The starting design was an antibody Fv (VH and VL, 237 residues) modelled against the hydrogenase assembly protein HypC. All structures and binding effects described here were predicted by computation, and none was measured in the laboratory.

Target sequence: MCLAVPGKIISLKNSNAEVDFSGVRRAVSLDLVPDAKKNDYVLVHAGFAIQVLDPKEAEETLKLFKEIYATTGGDAYSGELGHNNP

Starting design: VH: QVQLVQSGAEVKKPGSSVKVSCKASGGTISRYAVSWVRQAPGQGLEWMGGIIPIFGLPNYAQKFQGRVTITADESTSTAYMELSSLRSEDTAVYYCARPLAPGDSDDNYRSAAFAIWGQGTTVTVSS VL: QSALTQPASVSASPGQSITISCTGTSSEVVRFDHVSWYQQHPGKAPKLLIFDVSNRASGVSHRFSGSKSGNTASLTISGLQAEDEADYYCSSTAYGRRYVFGTGTKVTVL

Structure prediction before any mutation:
């Protein structure tokens, strides 16, 4: 089972990025997507970015997740982001 | 030095399948995407698909969707590409390749570009 | 048809400079900040020359340089030598962990 959460890269250094998940920011490894850069949208699984998303598709997906977040209080993201202190 | 060593040449009949292996020596494949690229005689390079071995996450070029299966075995550091329903136009050299990673050079660069290539596996499809 | 188009062939005499173009038909498919270039001699696997537009791979001669402008990436070979006679491919990433190779260019040293 592969469950992945979309987010936007807001900063990066080497292969580590700060990714914004509709207001929730977490550290994410870019080891698996070396072509990712600031402002790219990525799918995140288990603390790793696994794909760089088409911006059009990412905007649709993020809109859906914002609606889920507002309904669930943000719980939808916790499993896929891994355990992380800011 | 990391090397990608591929299985030997294959001669296949139309309608059959072929499975090519790509073993990493001197390193692991688990933290890198591994891609498969083919080249028909006298033709250019064509990306077929790849896999993220640690998560078992393949992706395929649309042209090969439904005929190609890419897998990996982390315990043996080996990736596999299986192409089914072979036709004569599938005659080609098949390469595996992986991205530039820290430790491949003194500069510690990381890139999506294919820095390490297997030696190639010739697959001939004929009746 | 490929999303990255190259001239079919380029030739020049030893010591001259050549430039190989790699032009995208749609920037929405191909990420031009990540163009790479490969050299392939007959019967051999491709060898990485340039990654991320302009960075030379380890051990690659400074005679090879890369650049881009708009939807066109370029590989320049200065001081052309006999061993530079080979096929050359550009490549780049696309969204979804996909790759695209250019149509390829045969370089002939006269």
């Amino acid at each position: 089972m592969c469950l992945a959460v979309p987010g936007k890269i807001i900063s990066l250094k080497n292969s580590n990025a700060e990714v914004d998940f509709s207001g929730v920011r977490r550290a994410v490894s870019l080891d698996l997507v070396p072509d990712a850069k600031k402002n790219d949208y990525v799918l995140v699984h288990a603390g790793f970015a696994i794909q760089v998303l088409d911006p059009k598709e990412a905007e649709e997906t993020l809109k859906l997740f914002k609606e889920i977040y507002a309904t669930t209080g943000g719980d939808a993201y916790s499993g896929e982001l891994g355990h992380n202190n800011p | 030095q990391v090397q990608l060593v591929q299985s030997g040449a294959e001669v296949k009949k139309p309608g059959s399948s072929v499975k090519v292996s790509c073993k990493a020596s001197g390193g692991t494949i688990s933290r890198y995407a591994v891609s498969w690229v083919r080249q028909a005689p006298g033709q250019g390079l064509e990306w077929m698909g790849g896999i993220i071995p640690i998560f078992g996450l393949p992706n395929y070029a649309q042209k090969f969707q439904g005929r190609v299966t890419i897998t990996a075995d982390e315990s043996t550091s080996t990736a596999y590409m299986e192409l089914s329903s072979l036709r004569s136009e599938d005659t080609a050299v098949y390469y595996c390749a992986r991205p530039l990673a820290p430790g491949d050079s003194d500069d510690n660069y990381r890139s999506a570009a294919f820095a390490i290539w297997g030696q190639g596996t010739t697959v001939t499809v004929s009746s | 048809q490929s999303a990255l188009t190259q001239p079919a062939s380029v030739s020049a005499s030893p010591g001259q400079s050549i430039t190989i173009s790699c032009t995208g038909t749609s920037s929405e498919v191909v990420r031009f900040d990540h163009v790479s270039w490969y050299q392939q001699h007959p019967g051999k696997a491709p060898k990485l020359l340039i990654f991320d537009v302009s960075n030379r791979a380890s051990g690659v001669s400074h005679r090879f340089s890369g650049s881009k402008s708009g939807n066109t990436a370029s590989l320049t070979i200065s001081g052309l030598q006999a061993e530079d006679e080979a096929d050359y491919y550009c490549s780049s990433t696309a969204y979804g962990r996909r790759y695209v190779f250019g149509t390829g260019t045969k370089v002939t040293v006269l």

Binder residues carry the prefix H: (heavy chain) or L: (light chain), target residues have no prefix, and numbering runs sequentially along each chain.

In CDR-H2, H:Ile52, H:Phe55 and H:Leu57 covered a largely hydrophobic patch formed by Leu32, His45, Ala46, Phe48 and Ile50. H:Arg31 formed a salt bridge with Asp31, while H:Arg110 in CDR-H3 lay against Ser15 and Pro34. The light chain met a charged surface: L:Arg31 paired with Asp35 and Asp40, L:Asp33 paired with Lys37, and L:His34 and L:Thr93 hydrogen-bonded to Asp35. In CDR-L3, L:Tyr95 lay along Val52 to Pro55, and L:Gly96 made a backbone hydrogen bond with Val52. Each trial was built on the running best and compared with it.

Trial 1 introduced H:Y32N in CDR-H1, which was predicted to leave binding about the same. The tyrosine had only grazed Leu32, as did the asparagine, suggesting that the ring contributed little. Elsewhere, H:Arg31 reached Pro86 and H:Arg110 gained a hydrogen bond to the Ala36 backbone, without evident benefit. The starting design remained the running best.

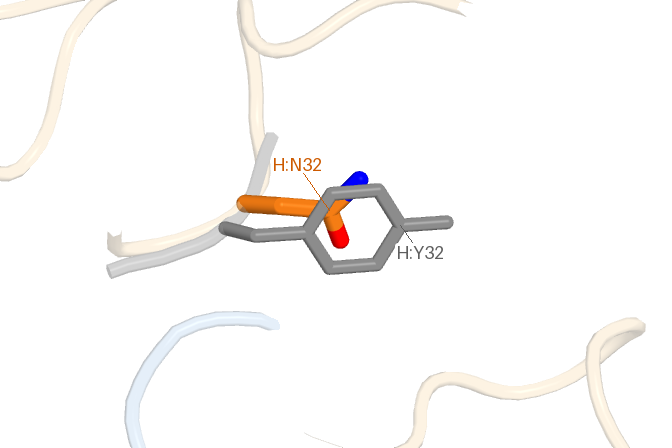
H:Y32N, with no target residue near enough to draw; close-ups show the old side chain in gray, the new one in orange and any target residues in blue. Only one of the repeated predictions is pictured each time, with dashes for its possible hydrogen bonds; the discussion ignores those that don't recur across predictions.

In trial 2, L:A94L in CDR-L3 was predicted to strengthen binding. Neither alanine nor leucine made persistent contact with the target, so the gain had no direct explanation. L:Arg31 did, however, cease to lie near the like-charged Lys37, and the larger side chain may have relieved that repulsion by adjusting the neighbouring loops. The edit was carried forward.

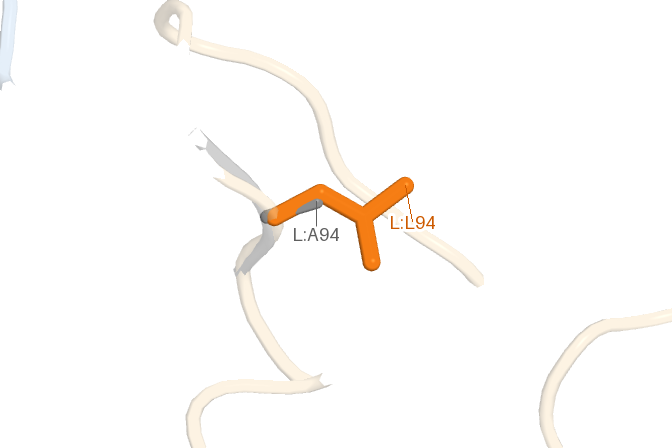
L:A94L, with no target residue close enough to be shown.

The edit in trial 3, L:Y95I, was predicted to weaken binding greatly. The tyrosine had rested along Val52, Leu53, Asp54 and Pro55, whereas with isoleucine the complex could not be modelled reliably. A short, branched side chain probably could not replace the broad face of a ring against this stretch. Tyrosine was retained.

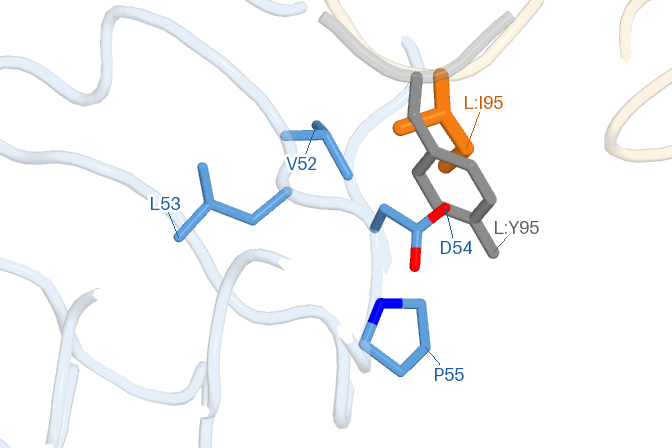
L:Y95I beside Val52, Leu53, Asp54 and Pro55.

Trial 4 tested H:R110S, and binding was predicted to weaken. In the running best, the arginine lay against Ser15 and Pro34 and hydrogen-bonded to the backbone of Asn14 and Pro34. Serine lost those bonds and only brushed Ser15 and Pro34. It appeared too short to reach the carbonyl groups of these target loops, and the edit was dropped.

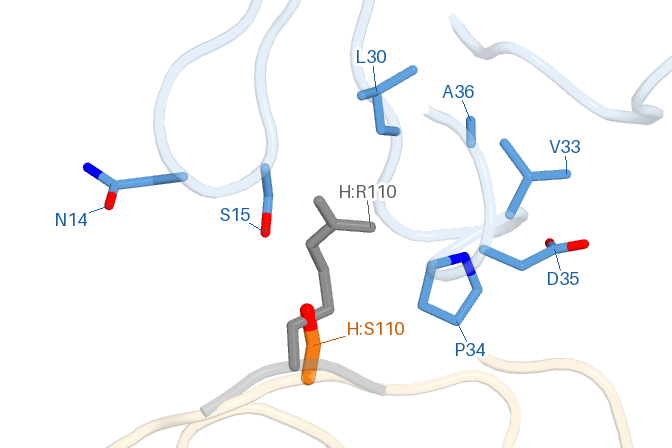
H:R110S with Asn14, Ser15, Leu30 and the Val33 to Ala36 loop.

With H:V34I in trial 5, predicted binding was essentially unchanged. This CDR-H1 position did not consistently touch the target as either valine or isoleucine, so the extra methylene group had no apparent partner there. The running best stood.

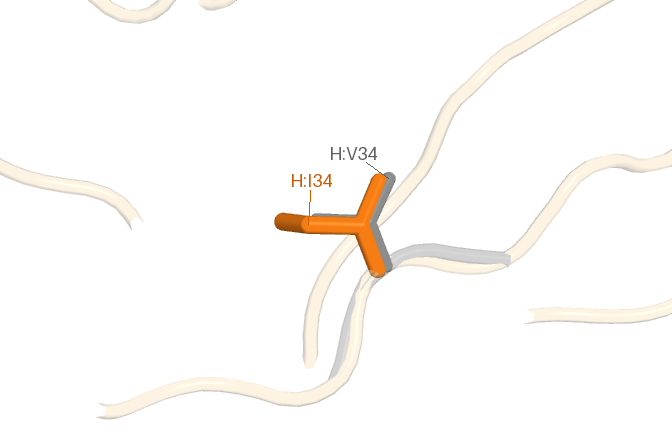
H:V34I, with no target residue within drawing range.

H:I54M, the edit in trial 6, was predicted to strengthen binding. The isoleucine in CDR-H2 had made only marginal contact with Leu32, whereas methionine settled against Phe48. Its longer, flexible, sulfur-containing chain is well suited to an aromatic ring and plausibly extended coverage of the hydrophobic patch. This design became the running best.

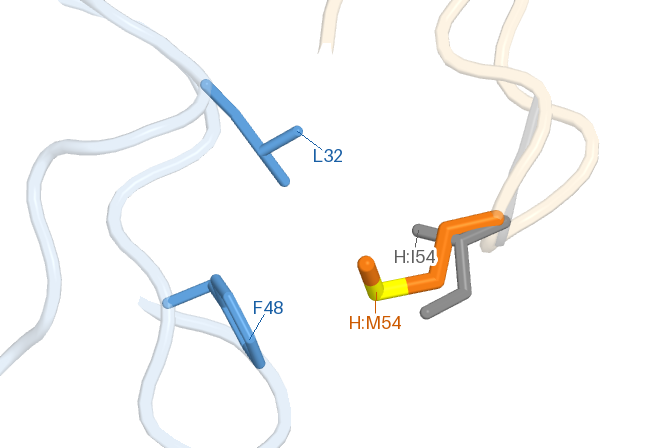
H:I54M near Leu32 and Phe48.

Trial 7 combined H:I29S, H:A33V and H:V34I in CDR-H1, and the set was predicted to strengthen binding. H:Val33 nestled against Leu32, which the alanine had not engaged, while the other two positions stayed clear of the target. H:Arg31 and H:Pro102 also gained close contact with Asp31, and H:Arg110 picked up a hydrogen bond to the Pro34 backbone. Added nonpolar contact with Leu32 was a plausible cause, particularly as H:V34I alone had been neutral, but neither H:A33V nor H:I29S was tested separately. All three edits were kept.

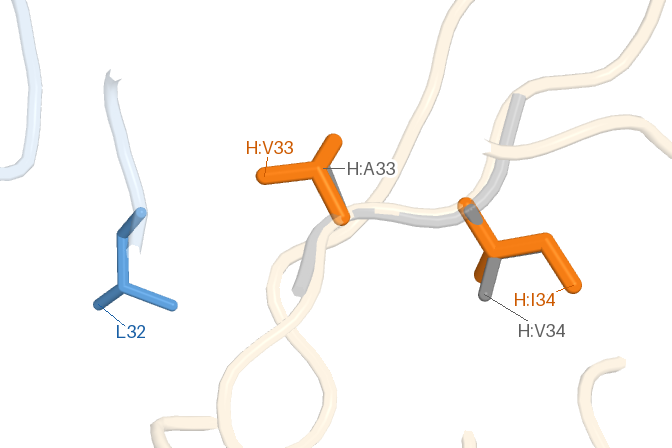
H:A33V and H:V34I shown with Leu32.

In trial 8, L:R97Q in CDR-L3 made no appreciable difference to predicted binding. In the running best, the arginine only skimmed Ile50 and Gln51. Glutamine lay against Gln51 and hydrogen-bonded to the backbone of Leu32 and Ile50. These bonds may simply have replaced bonds to water, leaving little net gain. The edit was not adopted.

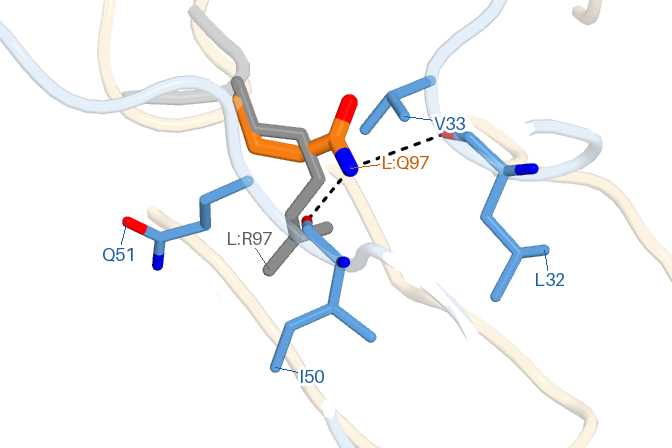
L:R97Q among Leu32, Val33, Ile50 and Gln51.

Together, H:L57S, H:R110L and L:T93Y in trial 9 were predicted to weaken binding severely. Beforehand, H:Leu57 had covered Ile50, H:Arg110 had bonded to the backbone of Asn14, Val33, Pro34 and Ala36, and L:Thr93 had hydrogen-bonded to Asp35. No dependable binding geometry emerged for the variant, so its contacts could not be assessed. Lost hydrophobic cover, lost hydrogen-bond donors and crowding at Asp35 were all possible causes. None of the edits was kept.

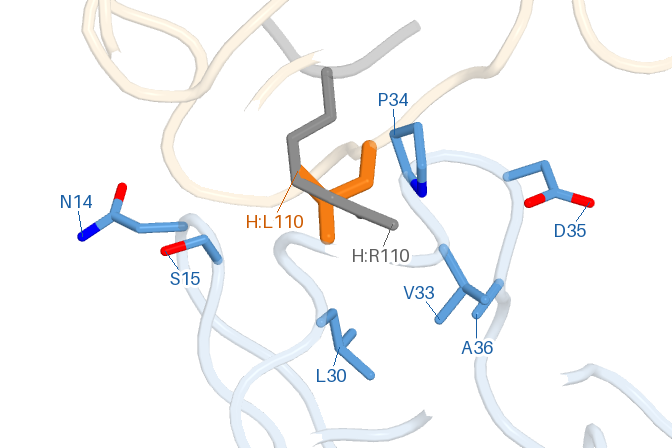
H:R110L with Asn14, Ser15, Leu30 and Val33 through Ala36.

Trial 10 brought in H:Y32E, H:F55Y and L:D33E, a combination predicted to weaken binding sharply. H:Phe55 had touched Leu32, His45, Ala46, Phe48 and Ile50, but tyrosine retained only Leu32. L:Glu33 did not preserve the salt bridge to Lys37, and H:Glu32 lost the faint contact with Leu32. H:Arg31 also lost its packing against Asp31 and Phe48, and H:Ile52 left Ile50. A hydroxyl may have fitted poorly in the hydrophobic patch, or the longer acid may have misplaced its charge, but the effects could not be separated. The set was rejected.

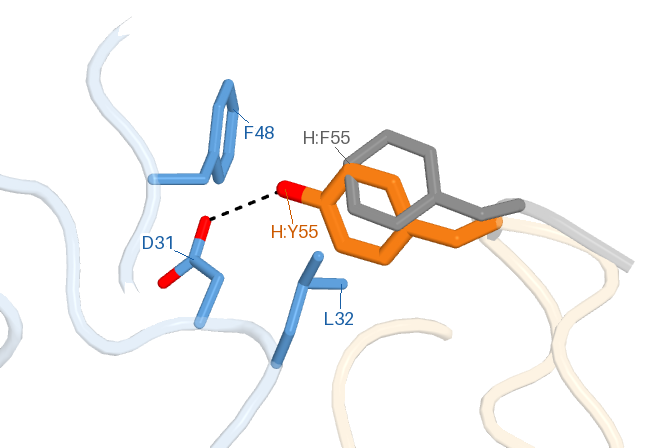
H:F55Y with Asp31, Leu32 and Phe48, the previous binder being superimposed on the new pose.

For trial 11, comprising H:M54L, H:R110M and L:G96F, binding was predicted to weaken. Leucine preserved the contact with Phe48. H:Met110 lay against Asn14, Ser15, Leu30 and Pro34 but made none of the arginine's hydrogen bonds. L:Phe96 kept the backbone bond to Val52 and added contacts with Gln51, Leu53, Asp54 and Glu57, while L:Arg97 came to rest against Val33 and Ile50. The missing hydrogen bonds offered an explanation consistent with trial 4, although the other edits could have contributed. The running best was unchanged.

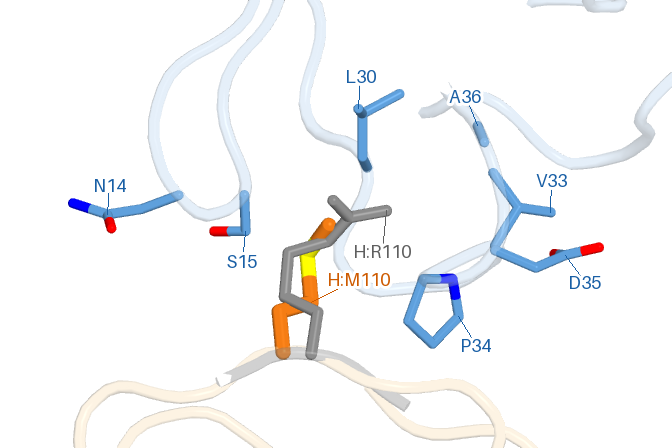
H:R110M beside Asn14, Ser15, Leu30 and the loop from Val33 to Ala36.

Trial 12 made the single edit H:R110F, which was predicted to weaken binding substantially. The ring contacted Ser15, Leu30, Asp31 and Pro34 but could not reproduce the arginine's bonds to the target backbone. H:Ala112 gained contact with Pro34, while H:Pro102 lost Asp31. Taken with the serine result, this suggested that the site needed both reach and hydrogen-bond donors, for which bulk was no substitute. Arginine stayed.

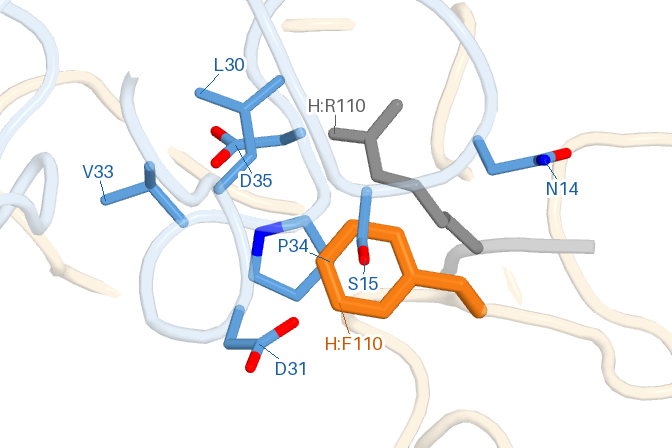
H:R110F amid Ser15, Leu30, Asp31, Pro34 and neighbouring target residues.

Under L:Y95F in trial 13, predicted binding held roughly level. Phenylalanine lay along Val52, Leu53, Asp54 and Pro55 just as tyrosine had. Set against the isoleucine result, this implied that the aromatic ring mattered and the hydroxyl was dispensable. The edit was not carried forward.

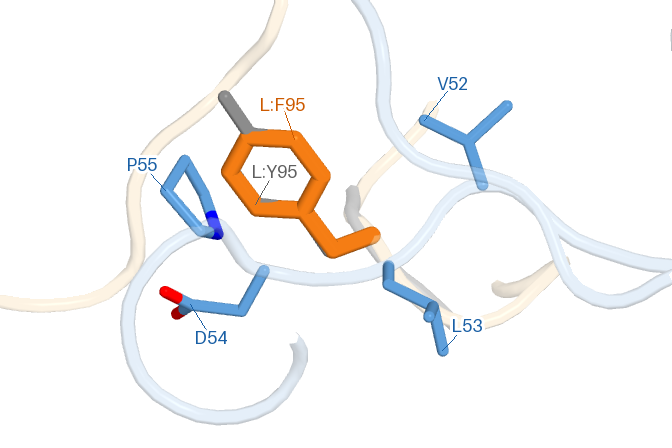
L:Y95F alongside Val52, Leu53, Asp54 and Pro55.

In trial 14, H:I52Y was predicted to weaken binding markedly. Tyrosine kept the isoleucine's contacts with Leu32 and Ile50 and added hydrogen bonds to the backbone of both, and L:Arg97 gained contact with Gln51. These contacts did not account for the loss, though a large polar ring may have strained a site fitted to a compact aliphatic group. Isoleucine was retained.

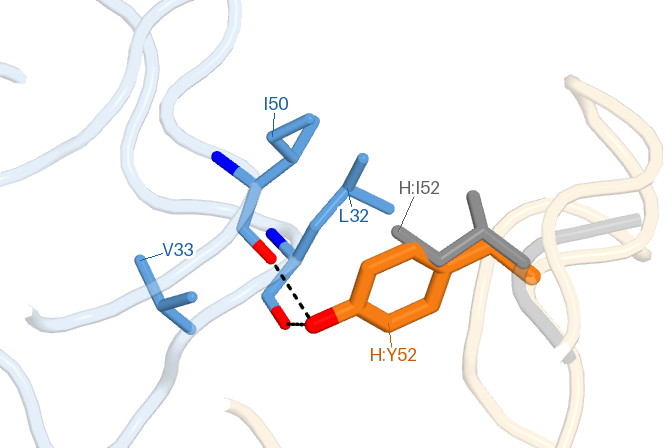
H:I52Y next to Leu32, Val33 and Ile50.

Trial 15 placed H:A112P in CDR-H3, and binding was predicted to remain much as before. Proline fitted against Pro34 and Asp35, which alanine had only lightly touched in the running best. The added contact was apparently too modest to matter, and the edit was left out.

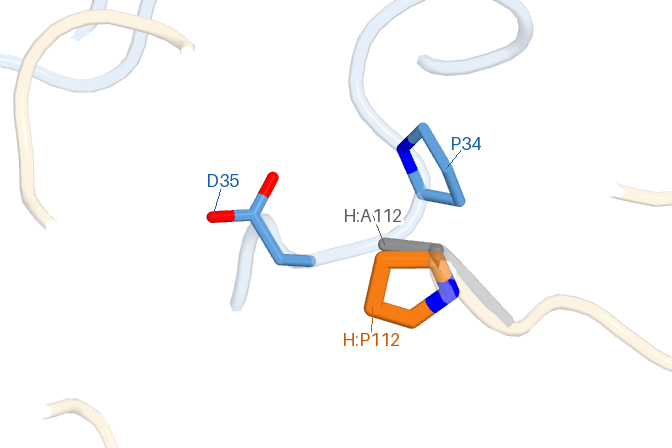
H:A112P by Pro34 and Asp35.

The best design overall was that of trial 7, carrying H:I29S, H:A33V, H:V34I, H:I54M and L:A94L. It was predicted to bind far more strongly than the starting design, and its interface was modelled with confidence.

Final design: VH: QVQLVQSGAEVKKPGSSVKVSCKASGGTSSRYVISWVRQAPGQGLEWMGGIIPMFGLPNYAQKFQGRVTITADESTSTAYMELSSLRSEDTAVYYCARPLAPGDSDDNYRSAAFAIWGQGTTVTVSS VL: QSALTQPASVSASPGQSITISCTGTSSEVVRFDHVSWYQQHPGKAPKLLIFDVSNRASGVSHRFSGSKSGNTASLTISGLQAEDEADYYCSSTLYGRRYVFGTGTKVTVL

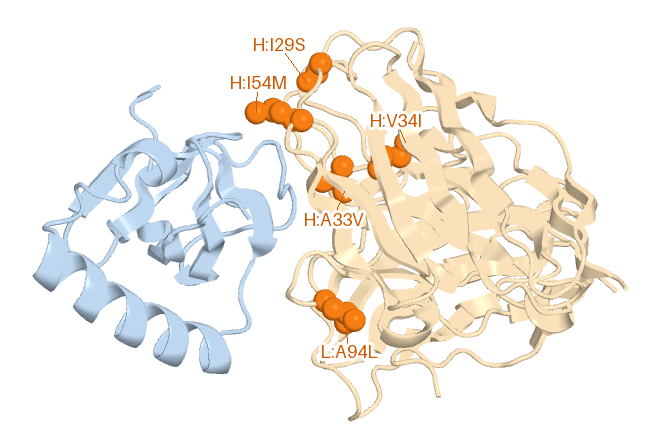
The whole final complex, with the target in pale blue, the binder in pale orange and side chains that differ from the start as orange spheres.

Overall, the predictions favored nonpolar cover of Leu32, Phe48 and Ile50, supplied by H:Ile52, H:Met54, H:Phe55, H:Leu57 and probably H:Val33. They favored the long hydrogen-bond donor H:Arg110 against the backbone of Asn14, Val33, Pro34 and Ala36, and an aromatic ring, tyrosine or phenylalanine, at L:95 along Val52 to Pro55. L:Leu94 was also preferred, apparently for an indirect effect. The best model retained salt bridges from H:Arg31 to Asp31, L:Arg31 to Asp35 and Asp40, and L:Asp33 to Lys37, along with hydrogen bonds from L:His34 and L:Thr93 to Asp35 and from L:Gly96 to Val52, although none of these positions was edited alone.

The predictions disfavored short or nonpolar replacements for H:Arg110, isoleucine in place of the ring at L:95, and tyrosine at H:52. Polar replacements for H:Phe55 and H:Leu57 were suspect too, but were seen only alongside other edits. Extra contacts alone, as at L:97 and H:112, did not ensure stronger predicted binding.